Interviewer: We begin with a nanobody and its target, a selenoprotein from Sulfolobaceae.

The target sequence is: MHSVKIVYCRPCGYLDRAINLARDILAYFENVEVTLEQGKNGIFDVYLNGELIFSRYQEKRFPEHEEILKQIGKKVIIS

The starting nanobody is: QVQLQESGGGLVQAGGSLRLSCAASGNTLSIYAMGWYRQAPGKEREFVAGIIQDIISYADSVKGRFTISRDNAKNTVYLQMNSLKPEDTAVYYCAARLRGSPVVYWGQGTQVTVSS

Backbone model:
């Protein structure tokens, strides 16, 4: 069982983005759990098994769903 | 349960191409994900390429040179390997995972040897 955590800025209005990403992850991967964690200050971070795989702070944009799904796929297709 | 049979391995000169096939039989309608892994002597088995639904993933070391594809009518996945390098030399394994199961099914492997 793999875990994904999405940390999103609640006061920024990023909830719908976080929910939509989580929905796609759960639709593609049966062996993944998704946790949504409220944050502040414009955060939108995605972790896979505790490792940061995307940060809005670093990339200065929101993730495309496909790029997140492909990164997860590298780790979870077989395990 | 599922059985996987790889084919298409062999000896090839650097810069050449090979196409690997993995034919699945048994409970193939339950196949959820399929992929290719490789293991060189003295190294750990590493991910090469995989398909889950319509999402395709590649290891960084093969991106742009290898292409994974699927023929659902034949229950077969392919790995087209272009611009082969000596460091691609390994036993290539096909792997599959079935819906609702943590079990991973492996083929017996096919040797790919790239000479300089």
């Amino acid at each position: 069982m793999h875990s994904v955590k999405i940390v999103y800025c609640r006061p920024c209005g990023y909830l719908d983005r976080a929910i939509n990403l989580a929905r796609d992850i759960l639709a593609y991967f049966e062996n993944v759990e998704v946790t949504l964690e409220q944050g502040k200050n414009g955060i939108f971070d995605v972790y896979l098994n505790g490792e940061l795989i995307f940060s809005r702070y670093q990339e200065k944009r929101f993730p495309e769903h496909e790029e997140i799904l492909k990164q997860i796929g590298k780790k979870v297709i077989i395990s | 349960q599922v059985q996987l049979q790889e084919s298409g391995g062999g000896l090839v000169q650097a810069g050449g191409s090979l196409r690997l096939s993995c034919a699945a039989s048994g409970n193939t309608l339950s196949i959820y994900a399929m992929g290719w892994y490789r293991q060189a002597p003295g190294k750990e088995r590493e991910f090469v390429a995989g398909i889950i639904q319509d999402i395709i993933s590649y290891a960084d070391s093969v991106k742009g040179r290898f292409t994974i594809s699927r023929d659902n009518a034949k229950n077969t996945v392919y790995l087209q390997m272009n611009s082969l390098k000596p460091e691609d030399t390994a036993v290539y394994y096909c792997a599959a995972r079935l819906r609702g199961s943590p079990v991973v099914y492996w083929g017996q492997g096919t040797q790919v040897t790239v000479s300089s």

How do they fit together?

Designer: Every structure and outcome here is computed, not measured. Numbering is sequential along each chain, without an antibody scheme.

The binder's CDR2 lies against two target helices. Gln53 and Asp54 hydrogen-bond to the target's Ala27 backbone and Tyr28 respectively, Ile55 touches its Tyr28, Leu69 and Lys70, and Ser57 bonds to its Lys70 backbone. Tyr32 in CDR1 and Gly100 in CDR3 hold the target loop at Glu30. Several binder side chains surround the target's tail at Ile77 and Ile78, while framework Asp60 forms a salt bridge with its Lys74.

Interviewer: Is the D54S+G100A variant a stronger binder?

Designer: No, it's predicted to bind about as well. The shorter Ser54 loses the hydrogen bond to the target's Tyr28 and hardly reaches the ring. Ala100 keeps the backbone bond to its Glu30, and the binder's Ile52 picks up the target's Val76. Neither swap is kept.

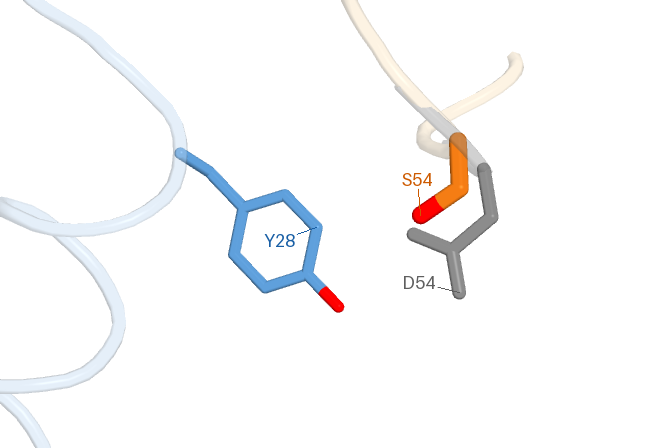
D54S near the target's Tyr28, with the old side chain gray, the new one orange and target residues blue. These views use one predicted model apiece and draw its polar contacts as dashes; the text follows the consensus of the predictions, so the two can differ.

Interviewer: What would you expect from V104I?

Designer: Expect roughly unchanged binding. Either greasy side chain at this CDR3 position rests against the target's Ile78, and the extra carbon finds no new partner. The binder's Arg97 just shifts its hydrogen bond from the target's Ser79 backbone to that of Ile78. Valine stays.

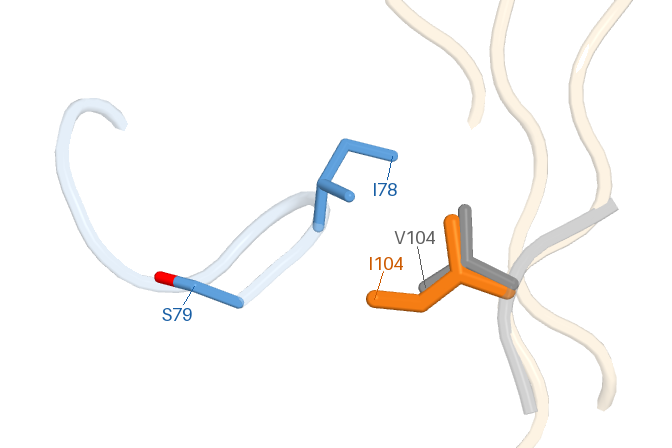
V104I with the target's Ile78 and Ser79.

Interviewer: Would I55L be a gain or a loss?

Designer: Neither, by the prediction. Leucine keeps isoleucine's contacts with the target's Tyr28, Leu69 and Lys70 and adds Phe29. The two are equal in size and similarly hydrophobic, which probably makes them interchangeable here. We keep isoleucine.

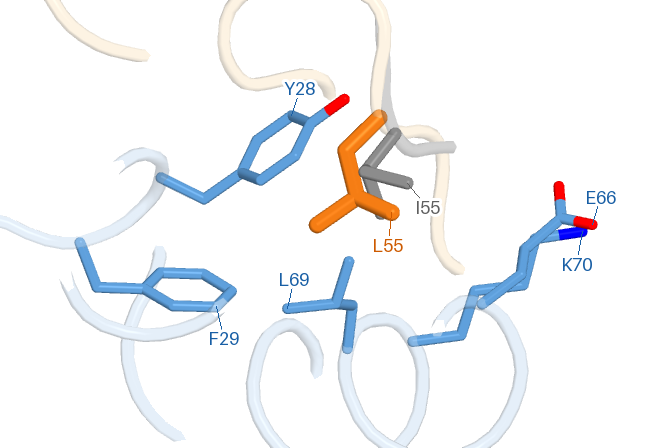
I55L among the target's Tyr28, Phe29, Leu69 and Lys70.

Interviewer: Will R97L let the binder engage more strongly?

Designer: No, it's predicted to engage far less strongly. Arg97 in CDR3 hydrogen-bonds to the backbone of the target's last residue, Ser79, which a leucine side chain cannot do. The variant has no reliable placement on the target, suggesting that arginine helps secure the tail.

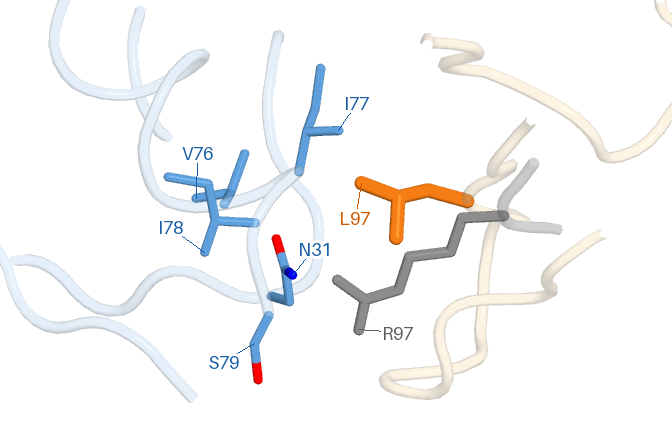
R97L beside the target's tail, Val76 through Ser79.

Interviewer: If R99H goes in, is the complex more or less stable?

Designer: More stable, as modelled. Arg99 in CDR3 only grazes the target's Glu30, despite their opposite charges. Histidine both lies against that glutamate and hydrogen-bonds to it, so its compact ring seems to put a donor at a better distance. This becomes the running best.

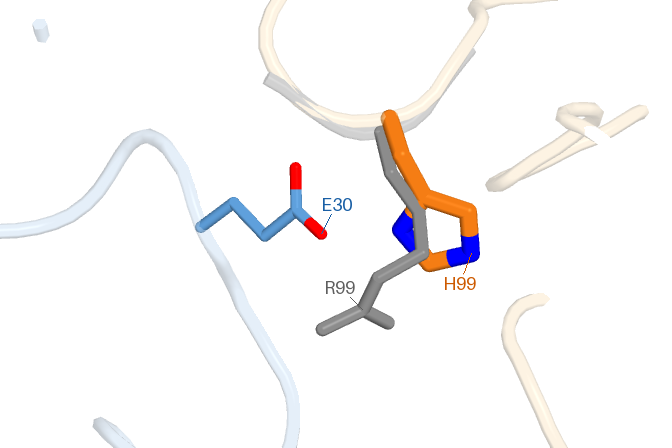
R99H next to the target's Glu30.

Interviewer: Is the Y32W variant of that design a stronger binder?

Designer: Yes, it's predicted to be stronger. In the running best, Tyr32 hydrogen-bonds to the target's backbone at Tyr28 and Glu30. Tryptophan gives up those bonds but extends the contact with Phe29 and Glu30 to Asn31. The binder's Tyr37 also gains the target's Ile77, and Arg97 bonds to that residue's backbone. Broader coverage apparently outweighs the lost bonds, and Trp32 carries forward.

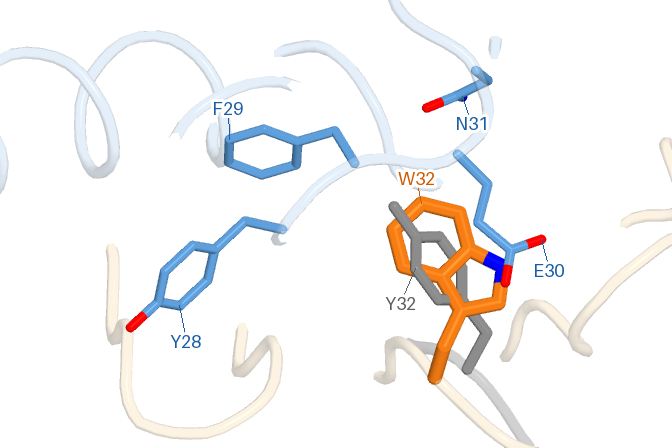
Y32W against the target's Tyr28, Phe29, Glu30 and Asn31.

Interviewer: What would you expect if S57R were applied?

Designer: Expect much weaker binding. Ser57 in CDR2 is close enough to the target's helix to bond with the Lys70 backbone. With arginine, no trustworthy arrangement emerges. A long, positive side chain may fit poorly so near the helix and its lysines.

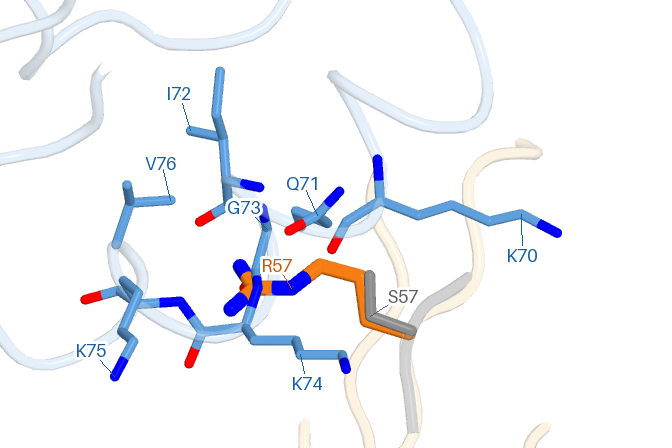
S57R overlaid on the earlier pose, beside the target's Lys70, Gly73 and Lys74.

Interviewer: Would I52V+I56K be a gain or a loss?

Designer: A large predicted gain, and the new running best. In CDR2, Ile52 touches the target's Phe29 and Ile77, whereas Val52 touches Tyr28 and Phe29. Position 56 only brushes the target's Lys70, before and after. The binder's Trp32, Ser57 and Val104 gain the target's Val76, Gly73 and Ile77 respectively, while Ala33 loses Ile77. The smaller valine may let the surfaces settle together, but this variant can't divide the credit between the swaps.

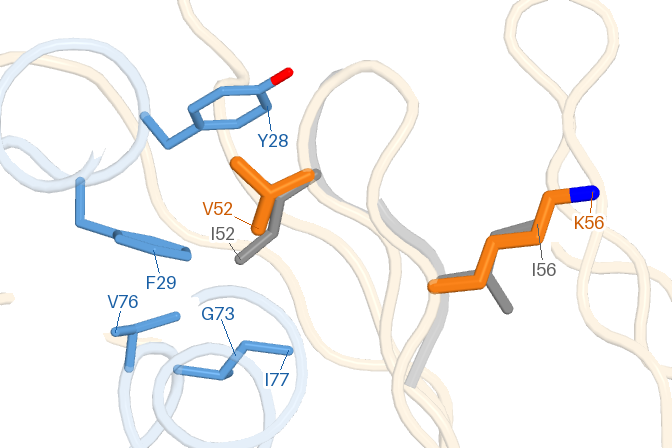
I52V+I56K with the target's Tyr28, Phe29, Gly73, Val76 and Ile77.

Interviewer: Will V52I+Y58D let the binder engage more strongly?

Designer: No, far less strongly in the model. The restored Ile52 keeps the target's Phe29 but loses Tyr28. The binder's Trp32, Tyr37 and Ser57 lose the target's Val76, Ile77 and Gly73, while Ala33 regains Ile77 and Arg97 bonds to the Ser79 backbone again. Position 58 scarcely meets the target's Lys74 either way. Much of the previous rearrangement is undone, and we leave both swaps out.

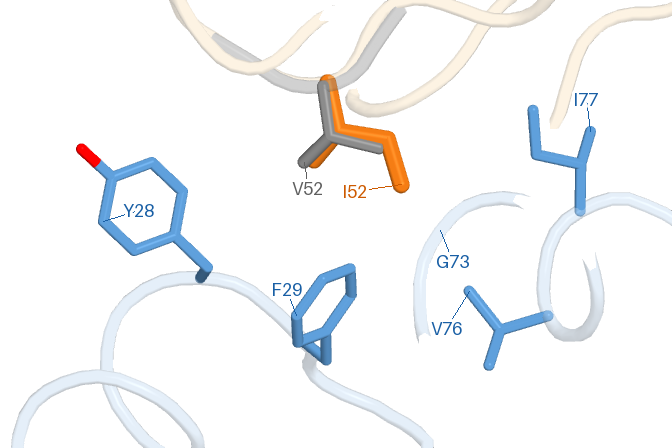
V52I with the target's Tyr28, Phe29, Gly73, Val76 and Ile77.

Interviewer: With S57E, would the complex be more or less stable?

Designer: Much less stable, the prediction says. Ser57 now nestles against the target's Lys70, Gly73 and Lys74 while keeping its backbone bond. Glutamate might seem suited to those lysines, yet the binder finds no dependable position. Both charges fare badly, which points toward limited room or the missing hydroxyl.

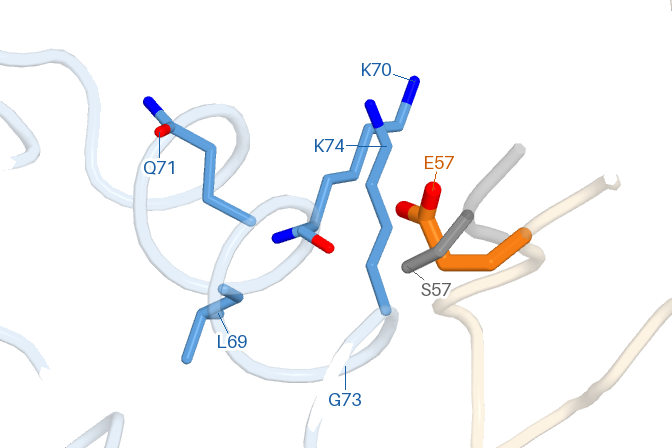
S57E beside the target's Lys70, Gly73 and Lys74.

Interviewer: Is the I55A variant a stronger binder?

Designer: No, it's predicted to be far weaker, with no convincing docked structure. Ile55 spans the target's Tyr28 on one helix and Leu69 and Lys70 on the other. Alanine's lone methyl group is presumably too short to bridge them.

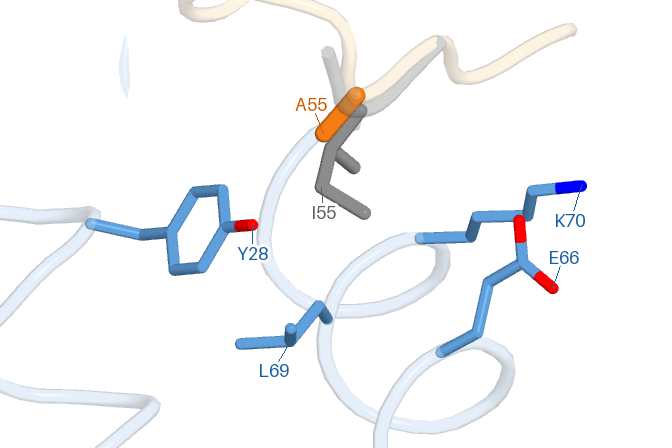
I55A overlaid on the earlier pose, near the target's Tyr28, Leu69 and Lys70.

Interviewer: What would you expect from S57N?

Designer: Expect much weaker binding. Asparagine still touches the target's Lys70, Gly73 and Lys74, but serine's hydrogen bond to the Lys70 backbone is gone, and the binder's Val104 loses the target's Ile77. Being polar is apparently not enough, and the donor may need serine's short reach.

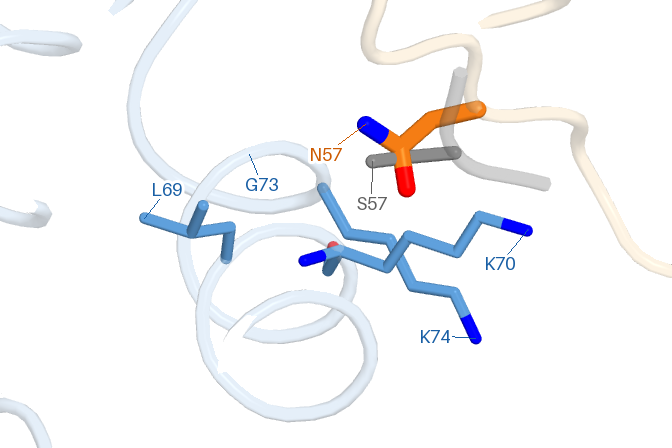
S57N against the target's Lys70, Gly73 and Lys74.

Interviewer: Would Y58D alone be a gain or a loss?

Designer: Neither, as computed, so tyrosine stays. Both side chains make only glancing contact with the target's Lys74, and aspartate forms no salt bridge. That makes V52I the likely cause of the large loss from V52I+Y58D, and supports valine as a real contributor.

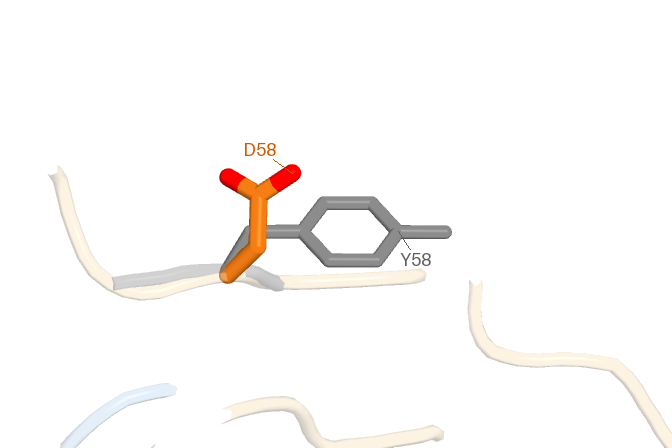
Y58D, with no target residue close enough to be drawn.

Interviewer: Will S57P+G100R let the binder engage more strongly?

Designer: No, less strongly, according to the model. Pro57 touches the target's Lys70 and Gly73 but loses Lys74 and the hydrogen bond. Arg100 keeps glycine's backbone bond to the target's Glu30 without adding a salt bridge. The binder's Ala33 and Val52 pick up the target's Ile77 as Tyr37 and Val104 release it, and Trp32 loses the target's Val76. Losing serine is a plausible cause, though neither swap is isolated.

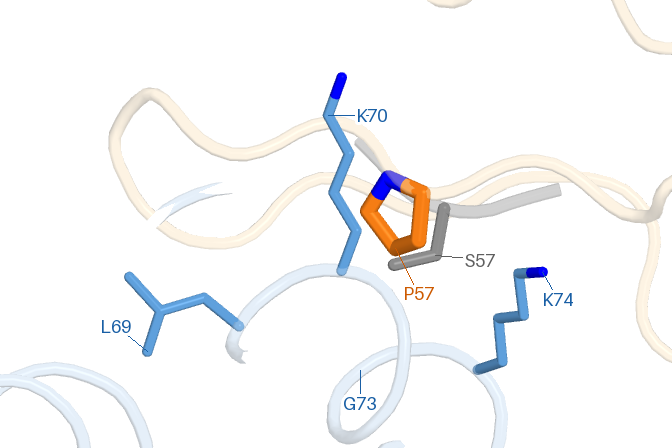
S57P beside the target's Lys70, Gly73 and Lys74.

Interviewer: If A95D+L98F goes in, is the complex more or less stable?

Designer: It's predicted to be far less stable. In the running best, these CDR3 residues only skim the target, Ala95 at Ile77 and Leu98 at Glu30. The variant docks differently, with Asp95 hydrogen-bonded to the target's Tyr28 and Phe98 lacking a consistent partner. A charge near the hydrophobic tail could be unwelcome, but either swap might drive the shift.

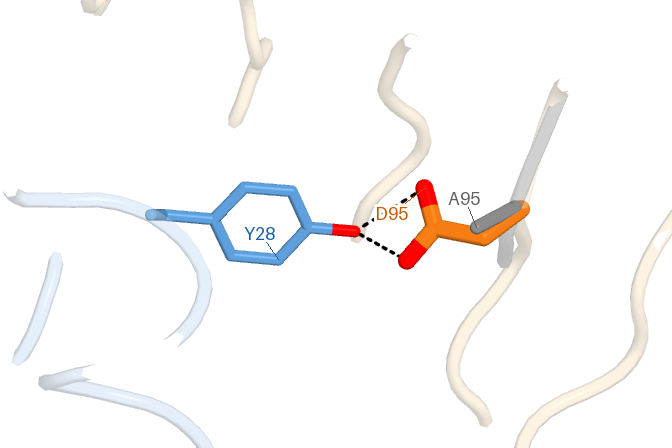
A95D with the target's Tyr28, the old binder overlaid on the new pose.

Interviewer: Is the I55P variant a stronger binder?

Designer: No, far weaker in the prediction, which can't place it with any certainty. Proline probably lacks isoleucine's reach across the target's Tyr28, Leu69 and Lys70, and its ring may also distort the CDR2 backbone.

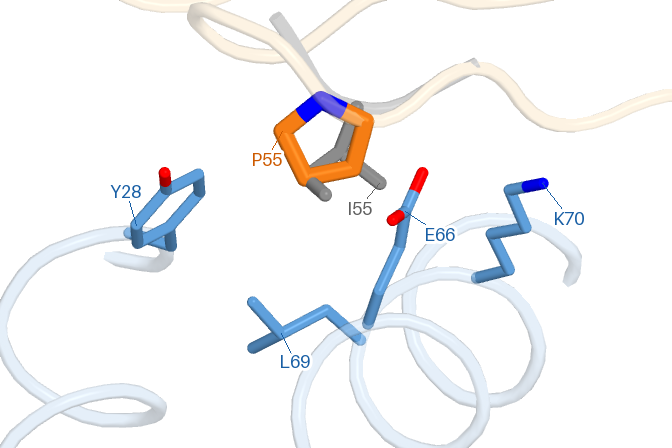
I55P near the target's Tyr28, Leu69 and Lys70.

Interviewer: What would you expect if I55Y were applied?

Designer: Expect much weaker binding. No credible binding arrangement appears. Tyrosine's rigid ring and polar tip may not fit where isoleucine meets the target's Tyr28, Leu69 and Lys70. Taken with leucine, alanine and proline, this suggests a site shaped for a medium-sized, branched hydrocarbon.

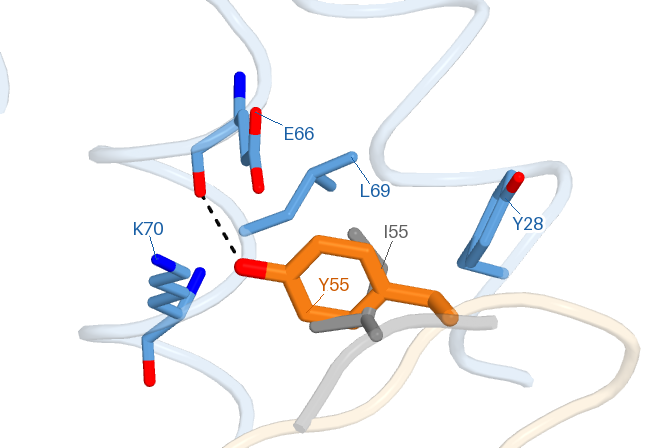
I55Y near the target's Tyr28, Leu69 and Lys70.

Interviewer: Would S57G+R97A be a gain or a loss?

Designer: A large predicted loss, with the binder's position left unresolved. Glycine removes the hydroxyl that bonds to the target's Lys70 backbone. Alanine removes the arginine that now lies along the target's Ile77 and bonds to the Val76 and Ile77 backbone. Both positions are sensitive in other variants, so either swap could be responsible.

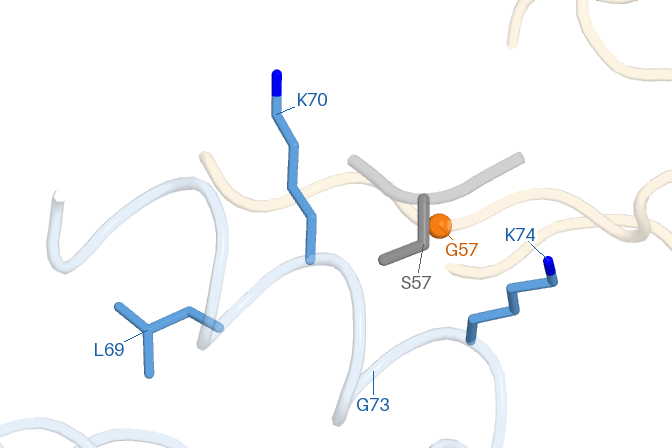
S57G beside the target's Lys70, Gly73 and Lys74.

Interviewer: Which design comes out best overall?

Designer: The one carrying Y32W+I52V+I56K+R99H. It is predicted to bind far better than the start, and its interface is modelled with confidence.

Its sequence is: QVQLQESGGGLVQAGGSLRLSCAASGNTLSIWAMGWYRQAPGKEREFVAGIVQDIKSYADSVKGRFTISRDNAKNTVYLQMNSLKPEDTAVYYCAARLHGSPVVYWGQGTQVTVSS

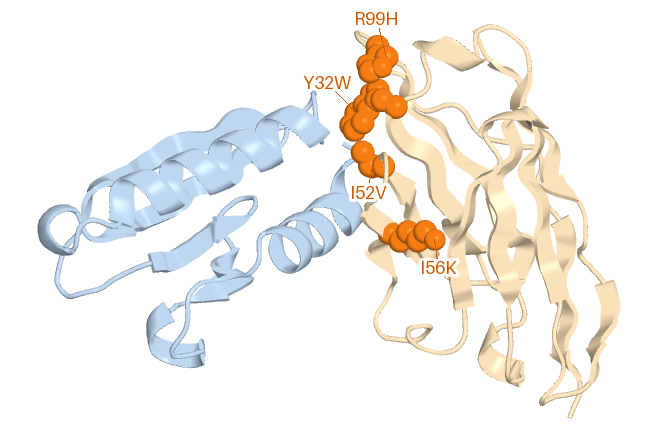
The whole final complex, with the target pale blue, the binder pale orange and the side chains that differ from the start as orange spheres.

Interviewer: So what does this target want from a binder?

Designer: The predictions favor a close fit in three places. Against the target's helices, the binder does best with isoleucine or leucine at 55 and serine at 57, bonded to the Lys70 backbone. Valine appears preferable to isoleucine at 52, while the contribution of Lys56 is unsettled.

At the target's loop from Phe29 to Asn31, they favor a broad tryptophan at binder position 32 and a histidine at 99 that hydrogen-bonds to Glu30.

At the target's tail, they favor the binder's Arg97 bonding to the backbone, with Tyr37, Val104 and Trp106 covering the target's isoleucines. The binder's Asp60 keeps its salt bridge to the target's Lys74, though no variant probes it.

Avoid shrinking position 55 or putting a ring there, replacing Ser57 or Arg97, and combining Asp95 with Phe98. Don't count on opposite charge alone, either. On this target, the predictions favor side chains whose size and reach match their site.